Editing a nanobody against a Rhodobacterales tail assembly chaperone

The target was a tail assembly chaperone from Rhodobacterales, possibly a single domain of it: MTKFILADTPRYWWPVVVNMPDTDNPGQFAERTFKVLFEPRDQDAEAAERACVLAILDVEEQLKEDRMSLAAVIKDWDEIVDTDKTPVPFNAAKVDQMLRQPWARVAVWTAYHESMAGGAHLGN

The starting nanobody, numbered sequentially rather than by an antibody scheme, was: QVQLQESGGGSVQAGGSLRLSCVASGSSFPPNEMDWYRQAPGKQRELVAGIVVSGYKIYGDFVKGRFTISRDNAKNTVYLQMDSLKPEDTAVYYCAAVNLDIFDGMVVYWGHGTQVTVSS

Predicted starting complex, target first:
């Protein structure tokens, strides 16, 4: 039986599922997957971050803040490759590049909040 | 595009309870997040609680376990159960629906608000 570990900032791997246009089958969507190591904010910090992002009226500024907010909880990744099928190394510039792809940004946002939903996710 | 209708506001004595409801319509799928905000006279609008379509919940620091948010995705409805109400909870409570748009970021739709008044 695995014991509960009390940590200030737990880290865990979580799948990210991106539903994006399929370059090989025009007019269709394909699922692409990778994994992210999340270190979530605590509930108070999450509420503050949500309020900050939603208060921004300029769309470009809001998108930038949303990317920064998501980047802050991403500590590593796996299963991301470039066009040559070479694994993409994890670093801040590559994280920003990934989050600038709108389908990926939405997928990471969804995965992050799913990872924290617990039993409520299963019940609904 | 998305329309929100709040209900359940009213007046109660301190220590009492109220349950707010908000129905979102005009969308073919549930909003990514639904929130409750409040605004007292002379104060800025502040987040009370939010719930993501996945069921993940967030609360403002002032809530301290007194309020519970929930949602019914099939009905596009969010609920706020407010217990142990205090006079400082007196405010207009606004429902918000948040959709993640590929190009426009987080698009927020606001309800018209429902008054909550808590007397001493």
């Amino acid at each position: 039986m695995t014991k509960f570990i009390l940590a200030d900032t737990p880290r865990y791997w979580w799948p990210v599922v991106v539903n994006m246009p399929d370059t090989d089958n025009p007019g269709q969507f394909a699922e692409r997957t990778f994994k992210v190591l999340f270190e979530p904010r605590d509930q108070d910090a999450e509420a503050a971050e949500r309020a900050c992002v939603l208060a921004i009226l300029d769309v470009e500024e809001q998108l930038k803040e949303d990317r920064m907010s998501l980047a802050a909880v991403i500590k590593d990744w796996d299963e991301i490759v470039d066009t040559d099928k070479t694994p993409v190394p994890f670093n801040a510039a590559k994280v920003d590049q990934m989050l600038r792809q709108p389908w990926a940004r939405v997928a990471v946002w969804t995965a992050y909040h799913e990872s924290m939903a617990g039993g409520a996710h299963l019940g609904n | 595009q998305v329309q929100l209708q709040e209900s359940g506001g009213g007046s109660v004595q301190a220590g009492g309870s109220l349950r707010l409801s908000c129905v979102a319509s005009g969308s073919s799928f549930p909003p990514n997040e639904m929130d409750w905000y409040r605004q007292a006279p002379g104060k800025q609008r502040e987040l009370v609680a939010g719930i993501v379509v996945s069921g993940y919940k967030i609360y403002g620091d002032f809530v301290k376990g007194r309020f519970t948010i929930s949602r019914d995705n099939a009905k596009n409805t969010v609920y706020l159960q407010m217990d142990s109400l205090k006079p400082e909870d007196t405010a207009v409570y606004y429902c918000a629906a948040v959709n993640l748009d590929i190009f426009d970021g987080m698009v927020v739709y606001w309800g018209h608000g429902t008054q909550v008044t808590v007397s001493s």

All structures and effects on binding here were computed predictions, and none was measured.

1. Our model estimated that N to S at position 32 diminished binding, so the starting design remained the parent, the design on which the next edit was made. N32, in the binder's CDR1, had rested against target W109, while the serine variant could not be placed reliably. The shorter side chain may have covered too little of the tryptophan ring.

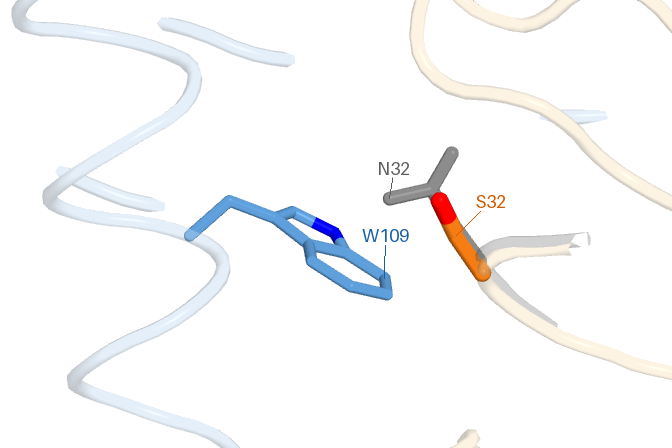
N to S at position 32 beside target W109, with the old side chain gray, the new one orange and target residues blue. Only one of the repeated predictions is pictured each time, with dashes for its possible hydrogen bonds; the discussion ignores those that don't recur across predictions.

2. For V to N at position 52, the predicted result was a loss of binding relative to the parent, and the edit was dropped. This CDR2 valine had sat against target W109 and H113. No dependable pose emerged with asparagine, whose polar amide was probably a poor substitute for a hydrocarbon surface against those rings.

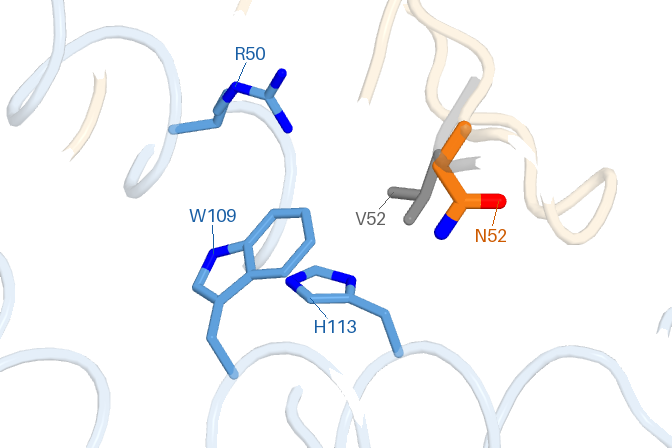
V to N at position 52, with target R50, W109 and H113.

3. With G to R at position 105, interaction with the target was predicted to be strongly disfavoured, and the parent stayed. The CDR3 glycine had only grazed target Q62, L63 and R105, and the variant's position on the target was uncertain. Repulsion from the target's arginine was one possible cause, but the loop may also have needed glycine's small size or backbone freedom.

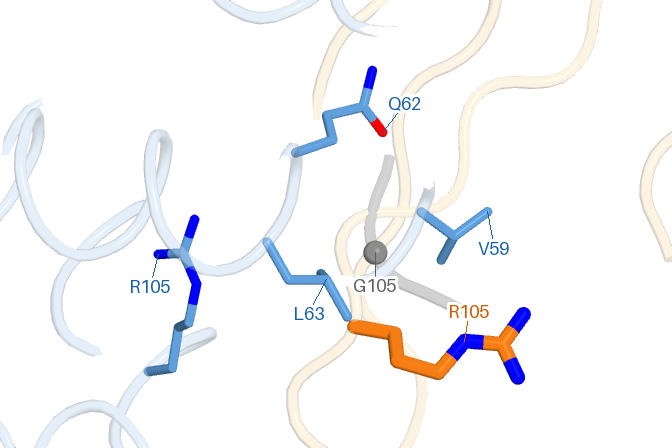
G to R at binder position 105, with target V59, Q62, L63 and R105.

4. The model estimated that N to D at position 32 boosted binding, making this variant the parent. Aspartate lay against target W109 as asparagine had, and binder I102 in CDR3 picked up a contact with target V106. Unlike serine, aspartate preserved roughly the original shape. Its negative charge may have helped, although no new salt bridge appeared to explain the gain.

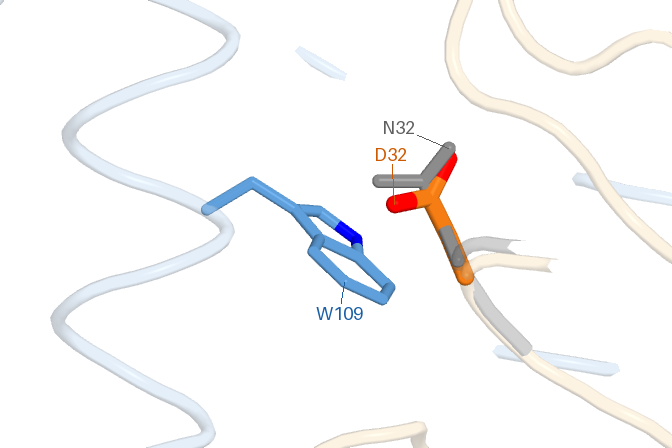
N to D at position 32, next to target W109.

5. For F to I at position 103, the computed result was a large loss of binding, and phenylalanine was retained. Its ring, in CDR3, had leaned on target P102, whereas isoleucine merely brushed target V59 and L63. Aromatic rings often stack well on proline, and a smaller, branched side chain apparently could not reproduce that fit.

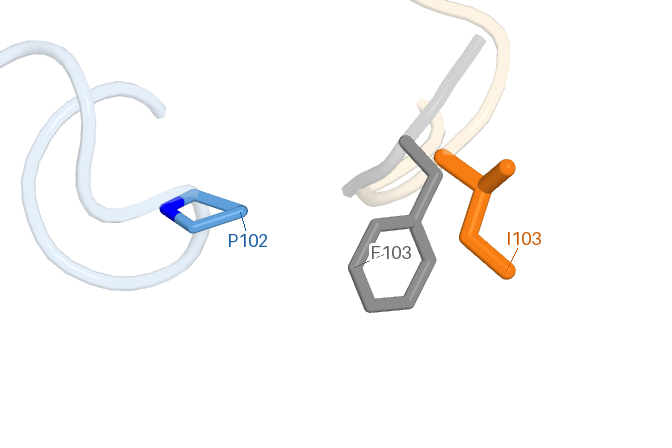
F to I at position 103, with target P102.

6. With D to E at position 32, E to K at position 33 and Y to N at position 56 together, binding was predicted to be much weaker. The variant had no convincing pose and was discarded. In the parent, D32 had touched target W109, E33 had formed a salt bridge with target R50, and Y56 in CDR2 had covered target E46, H113, M116 and A117. Reversing the charge beside an arginine and removing a broad aromatic surface were both plausible costs, but this round could not separate the edits.

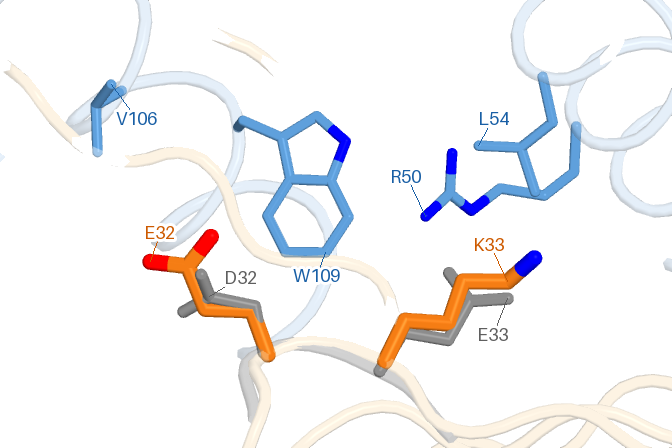
E to K at position 33 and D to E at position 32, overlaid on the parent's pose, with target R50, L54, V106 and W109.

7. Our model estimated that G to D at position 105 sharply diminished binding, so glycine stayed. Its faint contacts with target Q62, L63 and R105 gave way to a complex that could not be modelled with confidence. Since both charges had now fared badly here, limited room or a loop shape requiring glycine seemed likelier than simple repulsion.

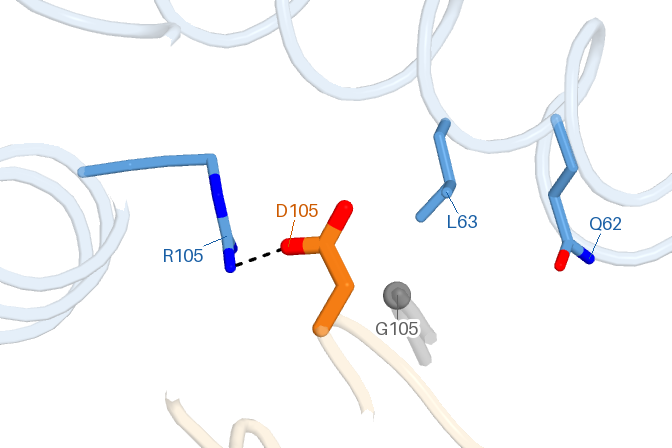
G to D at binder position 105, with target Q62, L63 and R105.

8. For I to L at position 58, the predicted result was a gain in binding, and the edit was carried forward. This CDR2 isoleucine had contacted target A47 and R50, while leucine met E46 and R50 on the same target helix. Moving the branch point preserved size and hydrophobicity and may have given a more comfortable fit, though the swapped contact alone did not explain the gain.

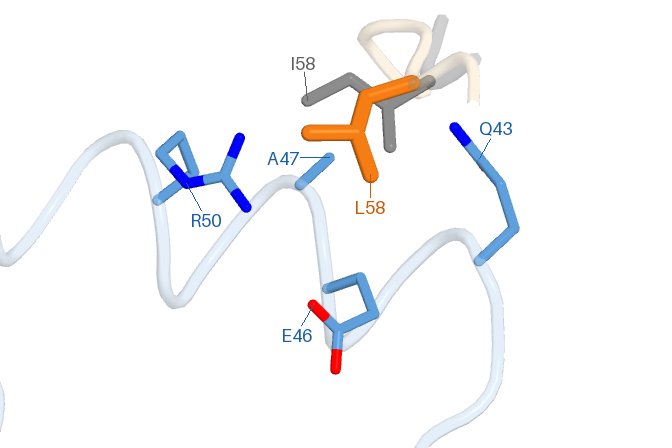
I to L at position 58, with target Q43, E46, A47 and R50.

9. With L to F at position 100, G to L at position 105 and M to I at position 106, all in CDR3, the modelled interaction was heavily disfavoured, and none was kept. Binder L100 had nestled against target V106 and W109, while G105 had skimmed target Q62, L63 and R105. Binder M106 had reached target V53, L54 and W109, with a backbone hydrogen bond to target Q62. The variant gave no trustworthy pose. Losing glycine might have been enough, judging by earlier rounds, so the other edits could not be assessed individually.

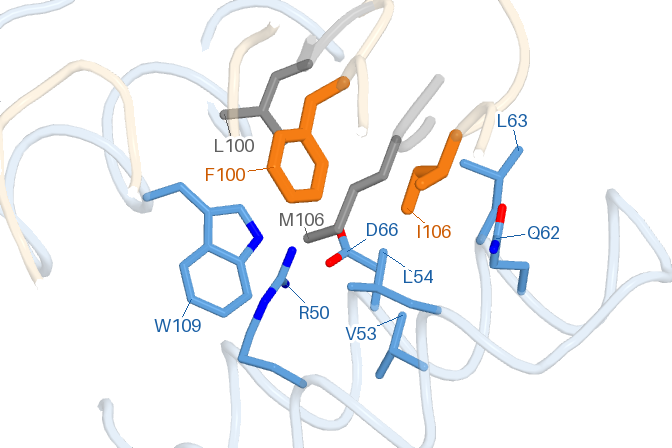
M to I at position 106 and L to F at position 100, with target R50, V53, L54, Q62, L63, D66 and W109.

10. The model estimated that D to L at position 35, Y to W at position 56 and M to H at position 106 together boosted binding, and all three passed into the new parent. In CDR1, D35 had scarcely reached target L54, whereas leucine packed against it, giving a hydrophobic residue a like partner. W56 kept tyrosine's contacts with target H113, M116 and A117 and added E46, which Y56 no longer contacted in the outgoing parent. H106 preserved methionine's packing and backbone hydrogen bond, added packing against target Q62 and D66, and hydrogen-bonded to target R50 and D66. Histidine can both donate and accept hydrogen bonds, which probably suited this partly greasy, partly charged site. Elsewhere, binder framework residue L47 gained contact with target A51, and binder L58 lost target E46. No single edit could be given the credit.

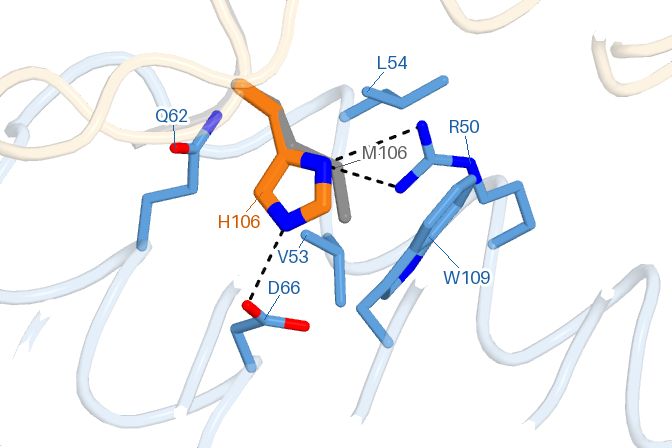
M to H at position 106, with target R50, V53, L54, Q62, D66 and W109.

11. For L to N at position 58, the prediction was a steep loss of binding relative to the parent, which was retained. Leucine had by now been lying across target A47 and R50, and asparagine kept only A47. Arginine has a hydrocarbon stem as well as a charged tip, and leucine presumably covered it better than a polar amide could.

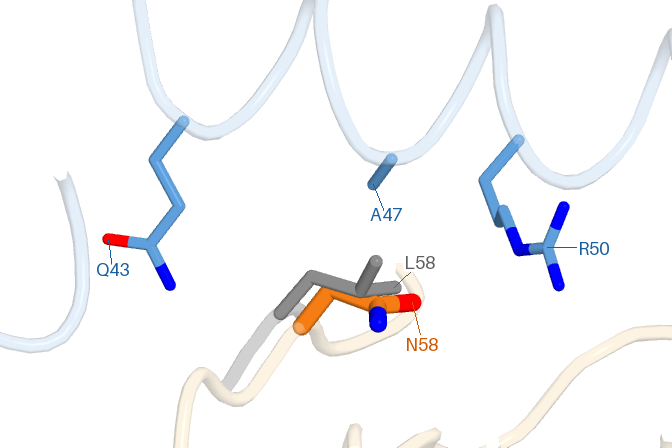
L to N at position 58, with target Q43, A47 and R50.

12. With S to L at position 54, binding was expected to be far weaker, and the edit was set aside. The CDR2 serine had hydrogen-bonded to the backbone of target H113, touched target E114 and H121, and shared a backbone-to-backbone hydrogen bond with H121. Leucine kept a backbone bond to H121 and packed against target H113 and A117, but the nanobody shifted. Binder E33 lost its packing on target R50, and binder V52 left target W109 and H113 for R50. Binder V53 met target W109, and binder Y37 hydrogen-bonded to the backbone of target L54. These new contacts apparently did not compensate for trading a small hydroxyl for bulk.

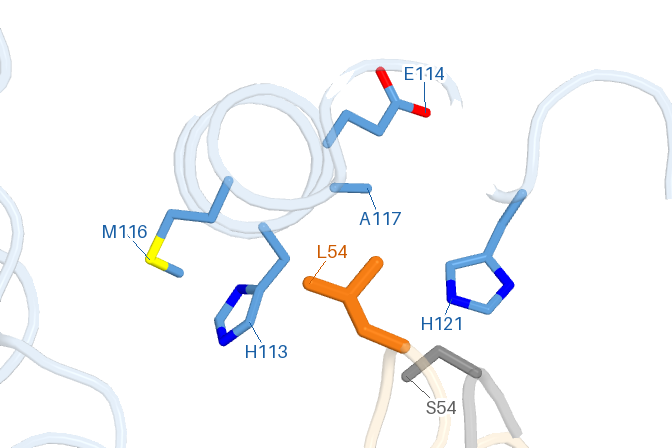
S to L at binder position 54, with the parent overlaid on the new pose beside target H113, E114, M116, A117 and H121.

13. Our model estimated that E to S at position 33 greatly diminished binding, so glutamate was kept. It had packed against target R50 and formed a salt bridge with it, and the serine variant lacked a reliable pose. A short, neutral side chain could not supply that pairing, which suggested that losing it had also contributed in round 6.

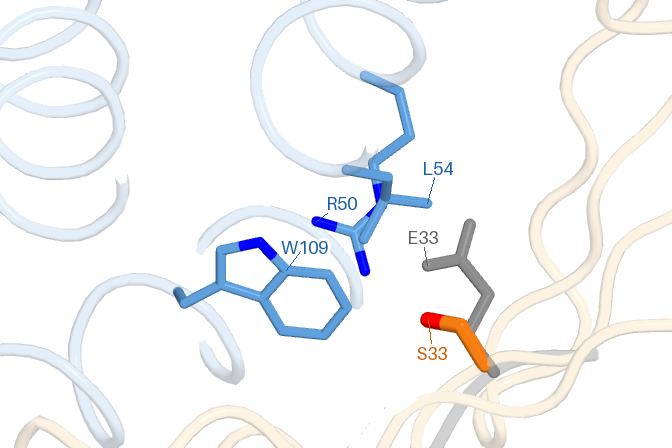
E to S at position 33, overlaid on the parent's pose, with target R50, L54 and W109.

14. For G to Y at position 55, the computed result was a large drop in binding, leaving the parent unchanged. This CDR2 glycine had made only glancing contact with target A117 and H121, and the variant's placement was unresolved. Tyrosine may have crowded the spot where the target's helix gave way to a loop, or distorted the binder's backbone between S54 and W56.

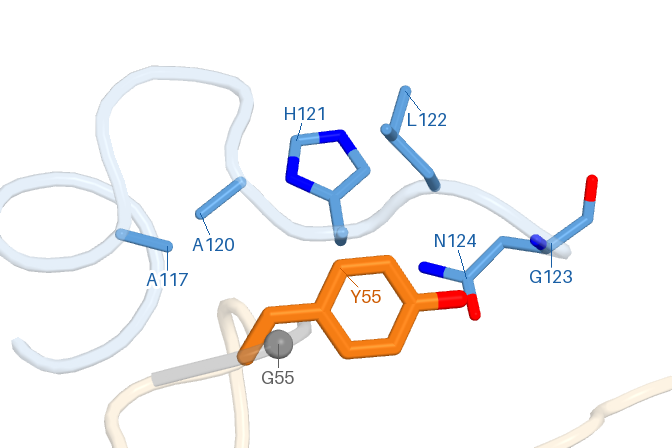
G to Y at position 55, overlaid on the parent's pose, with target A117, A120, H121, L122, G123 and N124.

15. With W to L at position 56, L to K at position 100 and G to F at position 105, the predicted interaction was strongly disfavoured, and the parent stood. Where W56 had spanned target E46, H113, M116 and A117, leucine met Q43, E46 and A47. Binder K100 kept target W109 but lost V106, while binder F105 packed against both, replacing glycine's light contacts. The nanobody shifted, with the same gains and losses at binder E33, Y37, V52 and V53 as in round 12. A smaller side chain at 56, a charge on a hydrophobic patch and the missing glycine could each have contributed.

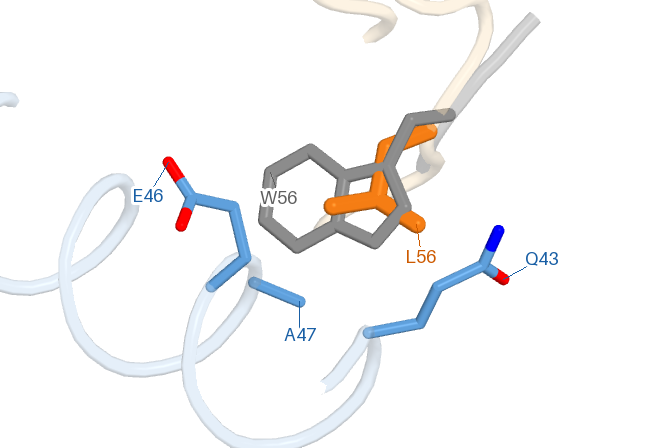
W to L at position 56, with the parent overlaid on the new pose beside target Q43, E46 and A47.

The best design came from round 10. It carried N to D at position 32, D to L at position 35, Y to W at position 56, I to L at position 58 and M to H at position 106. It was predicted to bind far better than the start, with a confidently modelled interface.

Its sequence was: QVQLQESGGGSVQAGGSLRLSCVASGSSFPPDEMLWYRQAPGKQRELVAGIVVSGWKLYGDFVKGRFTISRDNAKNTVYLQMDSLKPEDTAVYYCAAVNLDIFDGHVVYWGHGTQVTVSS

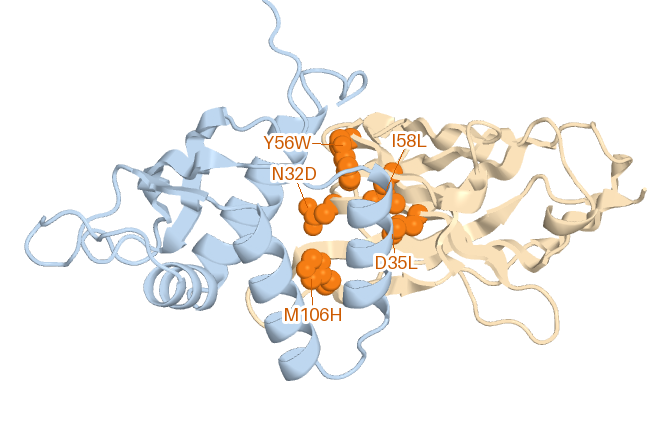
The final complex, with the target pale blue, the binder pale orange and side chains that differ from the start as orange spheres.

Overall, the predictions favoured hydrophobic and aromatic coverage of the target's helices. In the best design, binder V52 and L100 met target W109, W56 covered target H113, M116 and A117, L58 lay on target A47 and R50, and L35 and V98 met target L54. Binder I102 and the ring of F103 covered target P102 and W103.

The favoured polar residues on the binder were aspartate at 32, glutamate at 33 for target R50, and serine at 54 for the backbone of target H113. Histidine at 106 linked target R50 and D66, although it was only ever introduced together with L35 and W56.

The predictions argued against polar amides at binder positions 52 and 58, removing the acid at 33 or the ring at 103, and hydrophobic bulk at 54. They also favoured leaving G55 and G105 alone: both hardly touched the target, yet every variant that replaced either was predicted to bind far worse.